# An antibody interface with a ligase FDX-ACB domain

The target was the FDX-ACB domain of the chloroplastic phenylalanine–tRNA ligase beta subunit from *Gracilaria tenuistipitata* var. *liui*. The site comprised mainly two helical stretches and nearby loops, and the binder was an antibody Fv.

Target sequence: SSYPSLTRDISLTVKNSCTISFIKARILSYENNLIESIEVFNYYKDKSINAFYNVGLRIVYRAHNRTLNYSDINRIDQEIDDLLNEYKL

Starting design: VH: QVQLVQSGAEVKKPGASVKVSCKASGYTSTYVAIEWVRQAPRQGLEWMGEILLSDGNARLNQKFKDRVTMTRDTSTSTVYMELSSLRSEDTAVYYCARYNGRIGFDYWGQGTLVTVSS VL: DIVMTQTPLSLSVTPGQPASISCRSSQSLLRTSGKNFLYWYLHKPGQPPQLLIYEASNRASGVPDRFSGSGSGTDFTLKISRVEAEDVGVYYCMQLYKSPLTFGGGTKVEIK

A model of the two together, with the target as the first chain:
Amino acid sequence: SSYPSLTRDISLTVKNSCTISFIKARILSYENNLIESIEVFNYYKDKSINAFYNVGLRIVYRAHNRTLNYSDINRIDQEIDDLLNEYKL
Amino acid sequence: QVQLVQSGAEVKKPGASVKVSCKASGYTSTYVAIEWVRQAPRQGLEWMGEILLSDGNARLNQKFKDRVTMTRDTSTSTVYMELSSLRSEDTAVYYCARYNGRIGFDYWGQGTLVTVSS
Amino acid sequence: DIVMTQTPLSLSVTPGQPASISCRSSQSLLRTSGKNFLYWYLHKPGQPPQLLIYEASNRASGVPDRFSGSGSGTDFTLKISRVEAEDVGVYYCMQLYKSPLTFGGGTKVEIK
């Protein structure tokens, strides 16, 4: 696509029982054709704390036929937050 | 058309293991999870865990974690649930289902009866 | 774990009459988006469970409009406006709010 992308970074504190691959899969299973990629841009785990880790995800949005605006993305962000609920603290 | 086809009924003795297969077809995405749910006679439904078809990563209900293994074969689009150290209370119909994020468990396999008896 | 409590345990209904099934969760299933992660299934003997209602109030594809879901937070209701013979089975609510995913104990619906 030649149209510009928009990016959103999200930060999560996640139970160790859940892998980043599950988180990515939940986001992508939403069947939203606007998500181009999900990248891990940050990861931190305090070795003294076995229960949780912190991860930063960069979600890249792009439409094939128009330029996206932030109102397009804000609705999707809320839906993604719902999908990730069971993994967050 | 999404379809989940499970392996046939099994009769097992206590202490044995059983491995139930679930073949998935008609998918448009590999990012869905396959869920396992069982129902013992005169009991309700009980969630056992889930597995991602894309990479084989699994999350298990802690009740079963020491006795359940979930695996997948991407070449056949098949997932497996193996339950070990079988007891009579493991007698149940075992179902696989597709987890479709917003919709929940939208497609179910036909079920596999596992009977554990001496 | 989120405990799901259904009432009644069974219903015996004259054909054509309404039925109402209640599901109560031990904690709220409502998200900040306004969605309730509550689902209703019908389990007929010899068949796999069938999805009826997703997100508390949305009918799944192919489900007749005599089925409706309502409620929010911790209290949810499934209604059948006119029970038909094909509606016989055990109805379950399920929460997708938090792992482990849990079901209600079931409500058996019979025709009298």
């Amino acid at each position: 696509s030649s149209y510009p992308s928009l990016t959103r970074d999200i930060s999560l504190t996640v139970k160790n029982s859940c892998t980043i691959s599950f988180i990515k899969a939940r986001i992508l299973s939403y069947e939203n054709n606007l998500i181009e990629s999900i990248e891990v841009f940050n990861y931190y785990k305090d070795k003294s704390i076995n229960a949780f880790y912190n991860v930063g995800l960069r979600i890249v949005y792009r439409a094939h036929n128009r330029t996206l605006n932030y109102s397009d993305i804000n609705r999707i962000d809320q839906e993604i937050d719902d999908l990730l609920n069971e993994y967050k603290l | 058309q999404v379809q989940l086809v499970q392996s046939g009924a099994e009769v097992k003795k206590p202490g044995a293991s059983v491995k139930v297969s679930c073949k998935a077809s008609g998918y448009t995405s590999t990012y869905v999870a396959i869920e396992w749910v069982r129902q013992a006679p005169r009991q309700g439904l009980e969630w056992m865990g889930e597995i991602l078809l894309s990479d084989g990563n699994a999350r298990l209900n802690q009740k079963f974690k020491d006795r359940v293994t979930m695996t997948r074969d991407t070449s056949t689009s098949t997932v497996y649930m193996e339950l070990s150290s079988l007891r009579s209370e493991d007698t149940a119909v075992y179902y696989c289902a597709r987890y479709n994020g917003r919709i929940g468990f939208d497609y179910w396999g036909q079920g596999t009866l596992v009977t554990v008896s001496s | 774990d989120i405990v799901m409590t259904q009432t009644p345990l069974s219903l015996s209904v004259t054909p054509g009459q309404p039925a109402s099934i209640s599901c109560r969760s031990s904690q709220s299933l409502l998200r900040t988006s306004g969605k309730n992660f509550l689902y209703w299934y019908l389990h007929k003997p010899g068949q796999p469970p069938q999805l009826l209602i997703y997100e508390a109030s949305n009918r799944a594809s192919g489900v007749p409009d005599r089925f409706s879901g309502s409620g929010s937070g911790t209290d949810f209701t499934l209604k059948i406006s006119r029970v038909e013979a094909e509606d016989v089975g055990v109805y379950y609510c399920m929460q997708l709010y938090k792992s482990p995913l849990t079901f209600g104990g079931g409500t058996k619906v019979e025709i009298k």

Numbering runs sequentially along each chain. All structures, and all judgments of whether a swap strengthened, weakened or preserved binding, were computed rather than measured.

Initially, the heavy chain covered the target helix bearing Ser21, Phe22 and Arg26, while the light chain faced the one bearing Gln78, Asp82 and Asn85. Each trial was built on and compared with the current lead, the best design up to that point.

## Light CDR-L1 and the Asp82 helix

Trial 1 changed heavy aspartate 55 to serine in CDR-H2, with light arginine 31 to threonine and light threonine 32 to leucine in CDR-L1, leaving the predicted hold on the target looser. The original residues had hydrogen-bonded to target Ser21, Asn85 and Gln78, respectively. The variant could not be placed reliably, so its contacts were unknown, and no single swap could be blamed. The starting design remained the current lead.

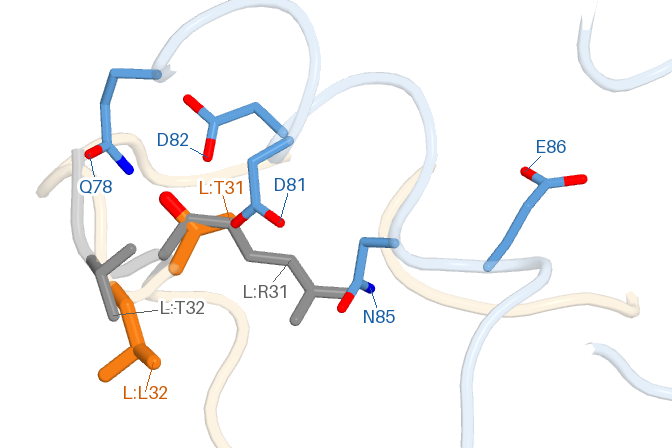
Light arginine 31 to threonine and threonine 32 to leucine, overlaid on the earlier pose, with old side chains gray, new ones orange and target Gln78, Asp82 and Asn85 blue. Only one of the repeated predictions is pictured each time, with dashes for its possible hydrogen bonds; the text follows the consensus of the predictions, so the two can differ.

With light arginine 31 to glycine in trial 2, the hold was expected to tighten. Arginine had lain against target Asp82 and Asn85, whereas glycine only grazed Asp82. Elsewhere, heavy Leu52 reached target Ser21, heavy Arg59 reached Cys18, and the heavy Gly101 backbone hydrogen-bonded to Ser29. Removing a long side chain may have let the whole Fv settle more favorably. This variant became the current lead.

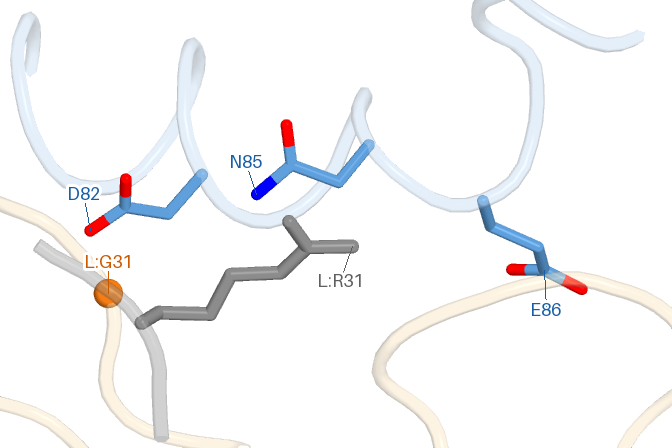
Light arginine 31 to glycine, beside target Asp82, Asn85 and Glu86.

## The CDR3 loops and their neighbors

In trial 3, heavy glycine 101 to phenylalanine greatly impaired predicted binding. This CDR-H3 residue exchanged its backbone hydrogen bond to target Ser29 for packing against Tyr30, Asp82 and Leu83. Meanwhile, heavy Leu52 lost target Ser21, heavy Arg102 its salt bridge to Glu31, and light Lys35 its hydrogen bond to Tyr30. The ring probably found room only by displacing its neighbors, and it was not kept.

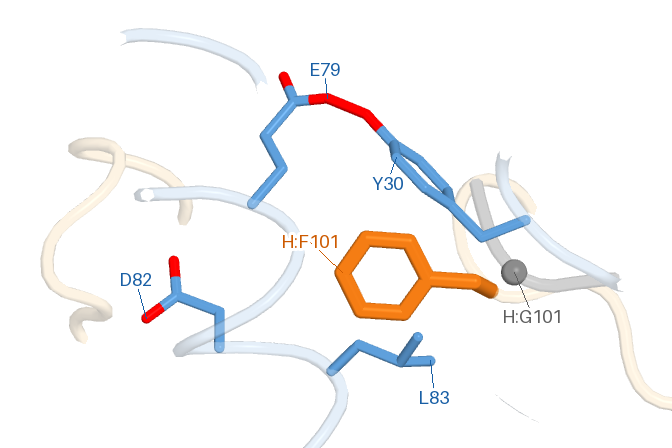
Heavy glycine 101 to phenylalanine near target Tyr30, Asp82 and Leu83, with the old binder overlaid on the new pose.

The trial 4 variant, light tyrosine 97 to tryptophan in CDR-L3, was predicted to bind far more tightly than the current lead. Like tyrosine, tryptophan rested against target Asn85 and shared a backbone hydrogen bond with Glu86, but it also covered Asp82 and bonded to Asn85 through its backbone. Heavy Glu35 gained a salt bridge to target Arg26, while light Ser99 lost its bond to Lys15. The broader indole ring plausibly fitted the helix surface better, and the swap was carried forward.

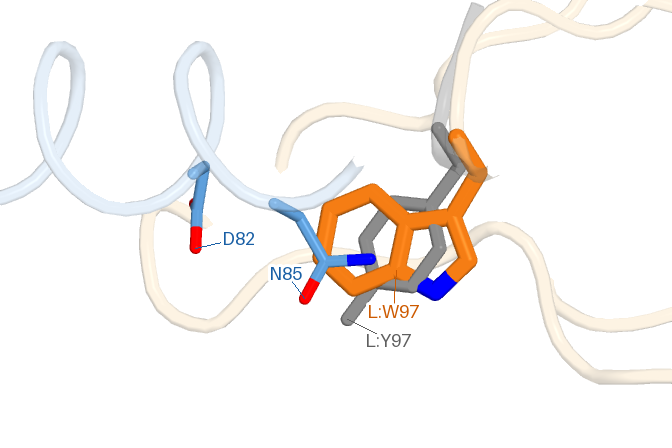
Light tyrosine 97 to tryptophan, beside target Asp82 and Asn85.

Once trial 5 introduced heavy asparagine 57 to leucine, heavy arginine 59 to alanine and light leucine 96 to proline, the modelled interaction weakened sharply. In CDR-H2, Leu57 still touched target Thr19 but lost Phe22 and the hydrogen bond to Ser21. Heavy Ala59 retained target Phe22, giving up Cys18, Tyr87 and a salt bridge to Glu86. Light position 96 remained marginal. The CDR-H2 losses were a likely cause, although proline could also have strained CDR-L3. All the swaps were dropped.

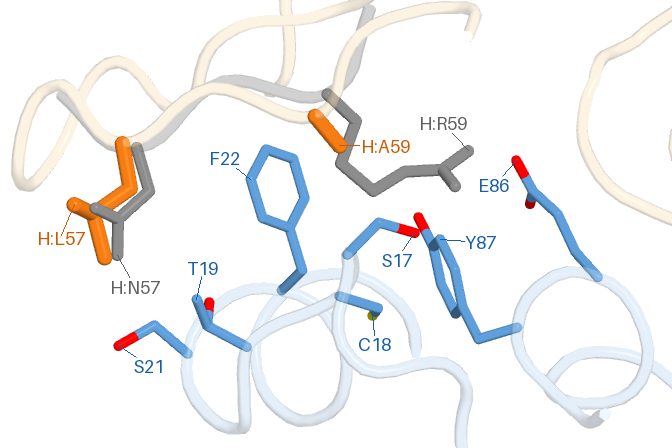
Heavy arginine 59 to alanine and asparagine 57 to leucine, near target Cys18, Thr19, Ser21, Phe22, Glu86 and Tyr87.

Trial 6 combined heavy isoleucine 103 to arginine, light serine 33 to alanine and light leucine 101 to proline, leaving the predicted hold tighter. In CDR-H3, isoleucine had lacked a stable partner, whereas arginine formed a salt bridge with target Glu31. Light Ala33 lost the hydroxyl bond to target Asp82 but kept its backbone bond and packing, and light Pro101, like leucine, only skimmed Glu86. Heavy Glu35 and Glu50 lost their salt bridges to target Arg26. The new charge pair may have helped, but no swap was isolated, and they entered the current lead together.

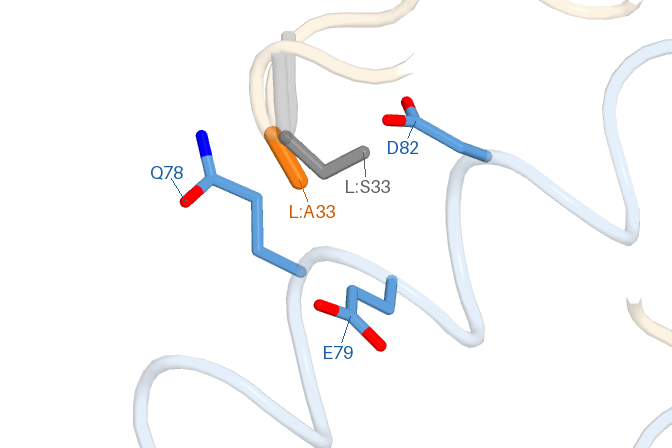
Light serine 33 to alanine, beside target Gln78, Glu79 and Asp82.

## Contacts around Asp82, Glu86 and Phe22

With light phenylalanine 37 to tyrosine in trial 7, the hold was expected to stay about the same. The CDR-L1 ring still lay against target Asp82 and gained a hydrogen bond to it, but left Leu83, while light Thr32 lost some contact with Gln78. Gains and losses apparently offset each other, and phenylalanine was retained.

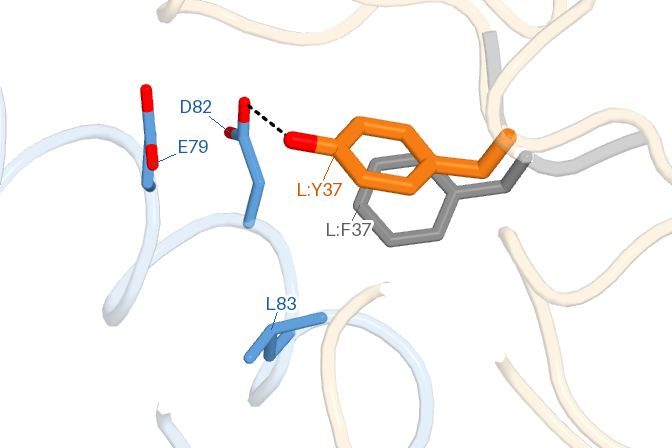
Light phenylalanine 37 to tyrosine, near target Glu79, Asp82 and Leu83.

Under light leucine 96 to isoleucine in trial 8, predicted binding was essentially preserved. Leucine had scarcely reached target Glu86, whereas its isomer packed against it, as light Pro101 now did too. Nonpolar contact with a charged residue may have been worth little, and the current lead stood.

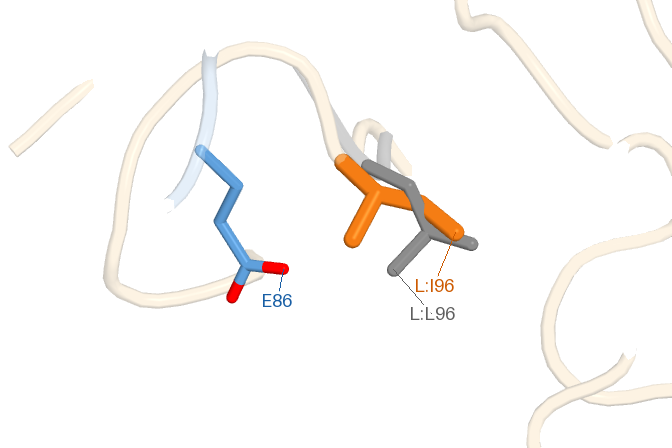
Light leucine 96 to isoleucine, beside target Glu86.

The trial 9 variant, heavy asparagine 57 to lysine, was predicted to bind about as well as the current lead. A hydrogen bond to target Ser21 gave way to packing against Thr19. That bond thus seemed replaceable, perhaps because heavy Asp55 also engaged Ser21. The swap was not adopted.

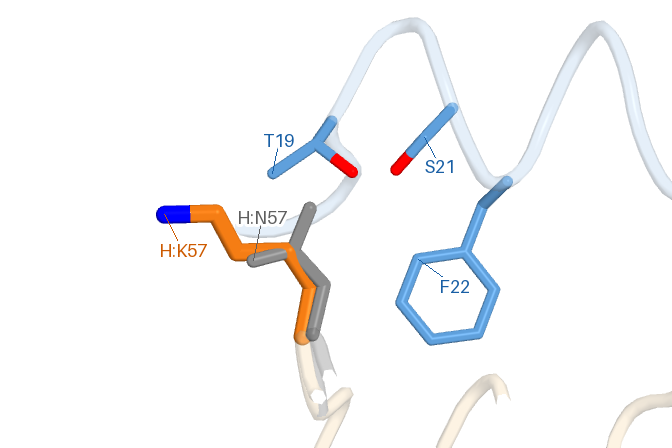
Heavy asparagine 57 to lysine, near target Thr19, Ser21 and Phe22.

Once heavy arginine 59 to lysine was introduced in trial 10, the computed interaction weakened. Lysine kept the positive charge and the packing against target Phe22 and Tyr87, but lost Cys18 and the salt bridge to Glu86. Charge alone therefore seemed insufficient without the reach and flat guanidinium group of arginine, which stayed.

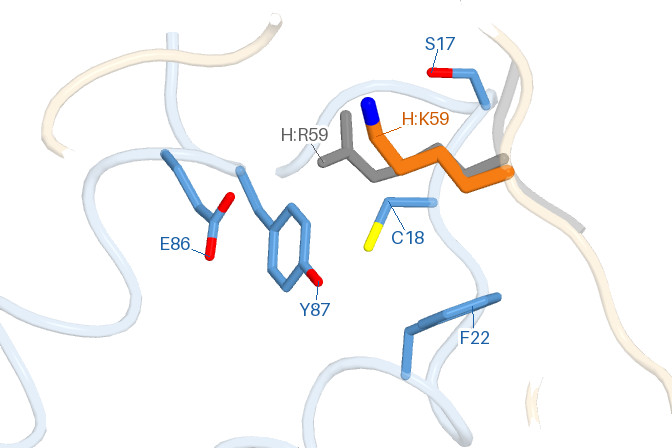
Heavy arginine 59 to lysine, among target Cys18, Phe22, Glu86 and Tyr87.

In trial 11, light lysine 98 to histidine left the predicted hold much as it was. Lysine had only brushed target Asn85 and Glu86, and histidine brushed Glu86 alone. This CDR-L3 side chain probably contributed little in either form, and the current lead was unchanged.

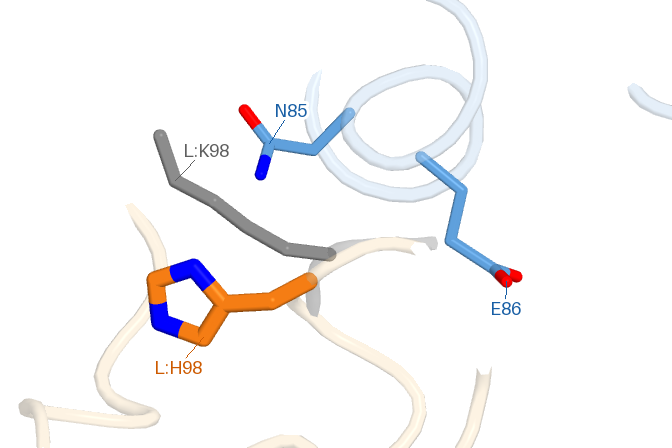
Light lysine 98 to histidine, near target Asn85 and Glu86.

## Light CDR-L1 along Gln78 to Leu83

With light threonine 32 to isoleucine in trial 12, the hold was expected to remain similar. Threonine had hydrogen-bonded to target Gln78 and Asp82 through both side chain and backbone. Isoleucine kept the backbone bond to Asp82 and lay against Gln78 and Asp81, so packing may have compensated for the lost bonds. Threonine was retained.

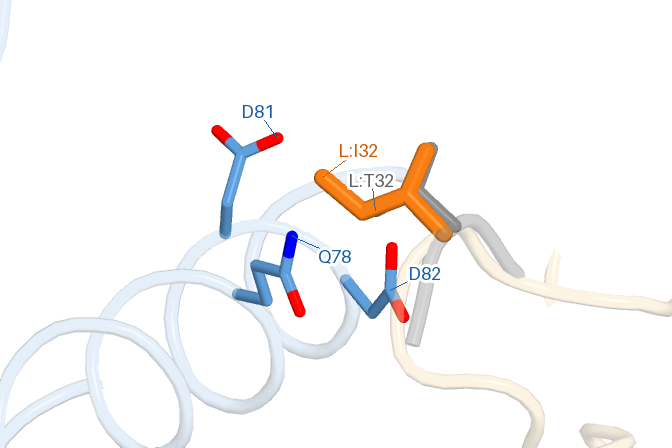
Light threonine 32 to isoleucine, beside target Gln78, Asp81 and Asp82.

Under light threonine 32 to aspartate in trial 13, predicted binding was impaired. The backbone bond to target Asp82 survived, but the Gln78 contacts disappeared and a carboxylate now sat near Asp81 and Asp82. Since isoleucine had been tolerated, charge repulsion was a likelier cause than the missing hydroxyl. The swap was discarded.

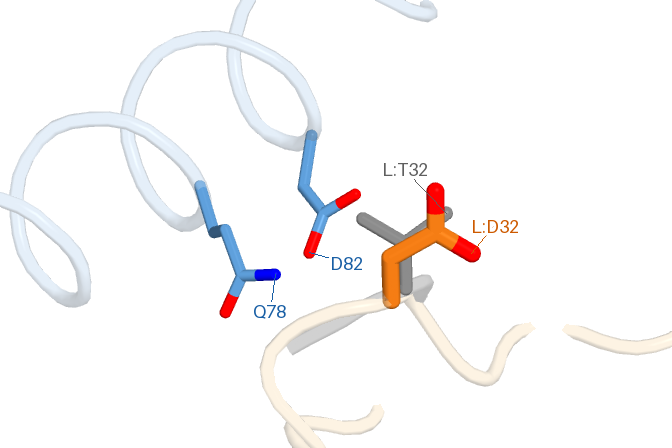
Light threonine 32 to aspartate, beside target Gln78 and Asp82.

The trial 14 variant, light phenylalanine 37 to valine, was predicted to bind roughly as well as the current lead. The shorter side chain no longer reached target Asp82 or Leu83, while heavy Glu50 regained its salt bridge to Arg26. The ring's packing appeared modest in value or readily offset, and the current lead stayed in place.

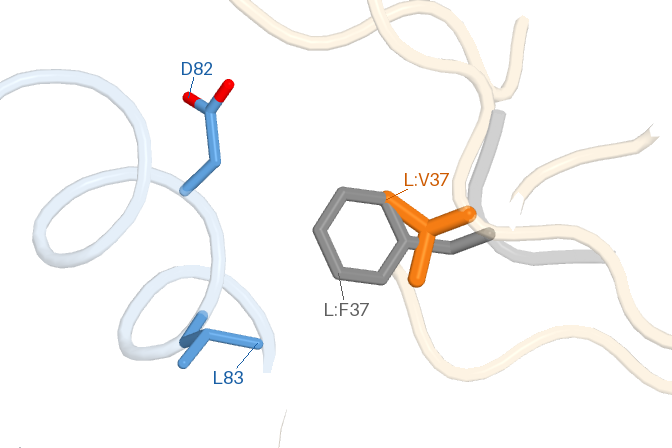
Light phenylalanine 37 to valine, near target Asp82 and Leu83.

Once trial 15 introduced light glycine 31 to tyrosine, the modelled interaction weakened greatly. Glycine had just touched target Asp82, and the variant yielded no dependable structure from which to read contacts. Crowding against the helix was a reasonable inference, consistent with glycine's earlier advantage over arginine. Glycine was kept.

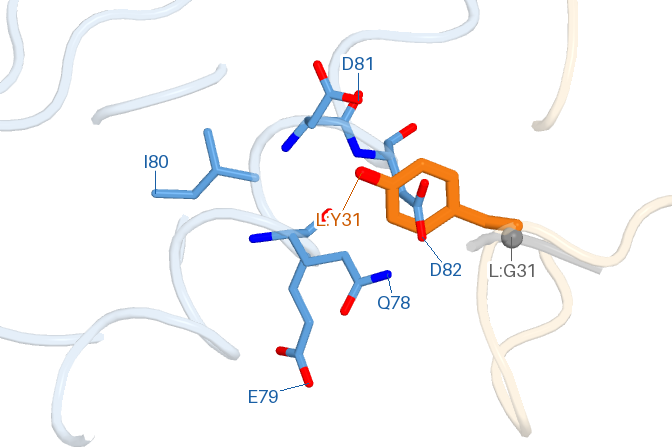
Light glycine 31 to tyrosine, overlaid on the earlier pose beside target Gln78 through Asp82.

## Heavy CDR-H1 and the wider interface

Trial 16 combined heavy tyrosine 31 to valine, heavy arginine 102 to valine and light phenylalanine 37 to lysine, leaving the predicted hold about as it was. Heavy Val31 in CDR-H1 maintained packing with target Ala25 and Leu28, as did heavy Val102 with Tyr30, while light Lys37 only grazed Leu83. Heavy Arg59 lost its salt bridge to target Glu86, suggesting that this bridge alone did not explain arginine's value there. None of the swaps was kept.

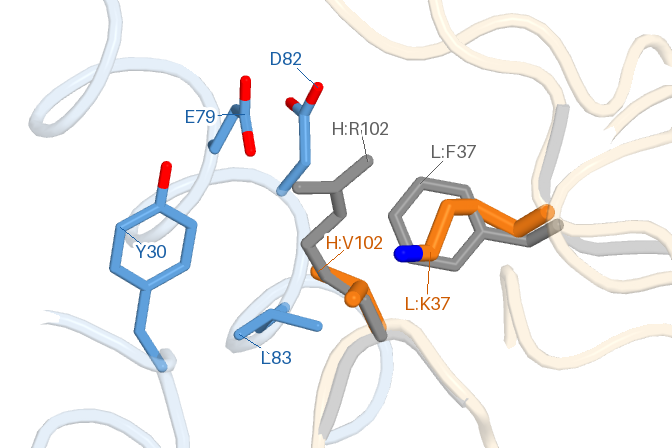
Heavy arginine 102 to valine and light phenylalanine 37 to lysine, near target Tyr30, Glu79, Asp82 and Leu83.

With heavy tyrosine 31 to phenylalanine in trial 17, the hold was expected to change little. The ring stayed against target Leu28 but left Ala25, and heavy Asn57 gained a hydrogen bond to Thr19. The hydroxyl seemed dispensable on this nonpolar patch, and the current lead stood.

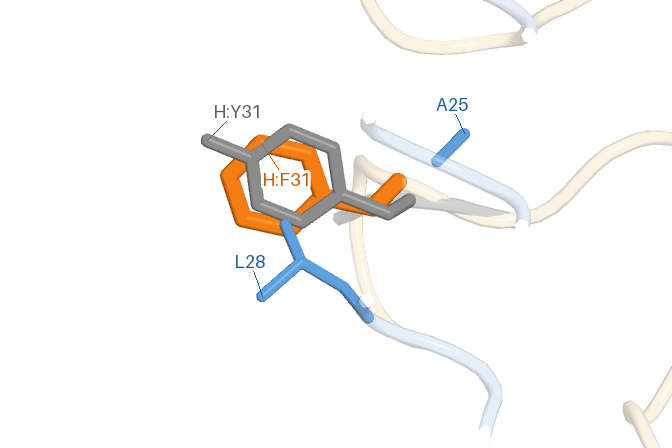
Heavy tyrosine 31 to phenylalanine, beside target Ala25 and Leu28.

## The interface as a whole

The best design was that of trial 6, predicted to bind far more tightly than the start. It differed from the start by heavy Arg103 and light Gly31, Ala33, Trp97 and Pro101.

Final design: VH: QVQLVQSGAEVKKPGASVKVSCKASGYTSTYVAIEWVRQAPRQGLEWMGEILLSDGNARLNQKFKDRVTMTRDTSTSTVYMELSSLRSEDTAVYYCARYNGRRGFDYWGQGTLVTVSS VL: DIVMTQTPLSLSVTPGQPASISCRSSQSLLGTAGKNFLYWYLHKPGQPPQLLIYEASNRASGVPDRFSGSGSGTDFTLKISRVEAEDVGVYYCMQLWKSPPTFGGGTKVEIK

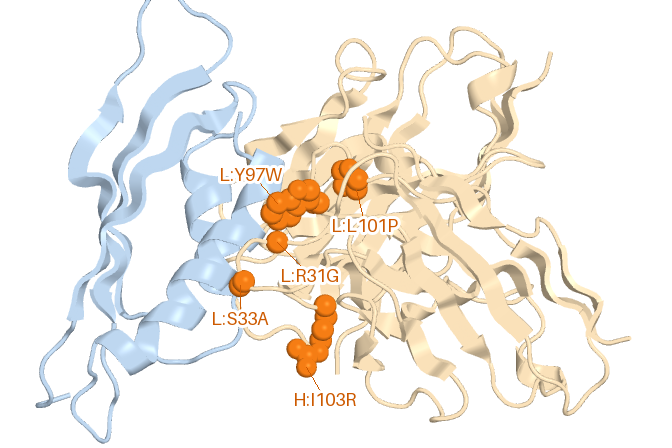
The whole final complex, with the target pale blue, the binder pale orange and side chains that differ from the start as orange spheres.

Along the target's acidic helix, the predictions favored glycine at light 31 and a broad tryptophan ring at light 97, over Asp82 and Asn85. Light 32 and 33 offered backbone hydrogen bonds to target Asp82, with either threonine or isoleucine suiting position 32. On the heavy side, they favored arginine at 59, spanning target Cys18, Phe22, Glu86 and Tyr87. Heavy Arg103 opposite target Glu31 was supported only in company with light Ala33 and Pro101. Heavy Glu50, Leu52 and Tyr99 also met the target around Phe22 and Arg26, but were never varied.

Heavy 31 and 57 and light 37, 96 and 98 each accepted a swap without predicted gain. The predictions disfavored bulky side chains at light 31 or heavy 101, a negative charge at light 32, and shorter replacements for heavy Arg59, even one that kept its charge.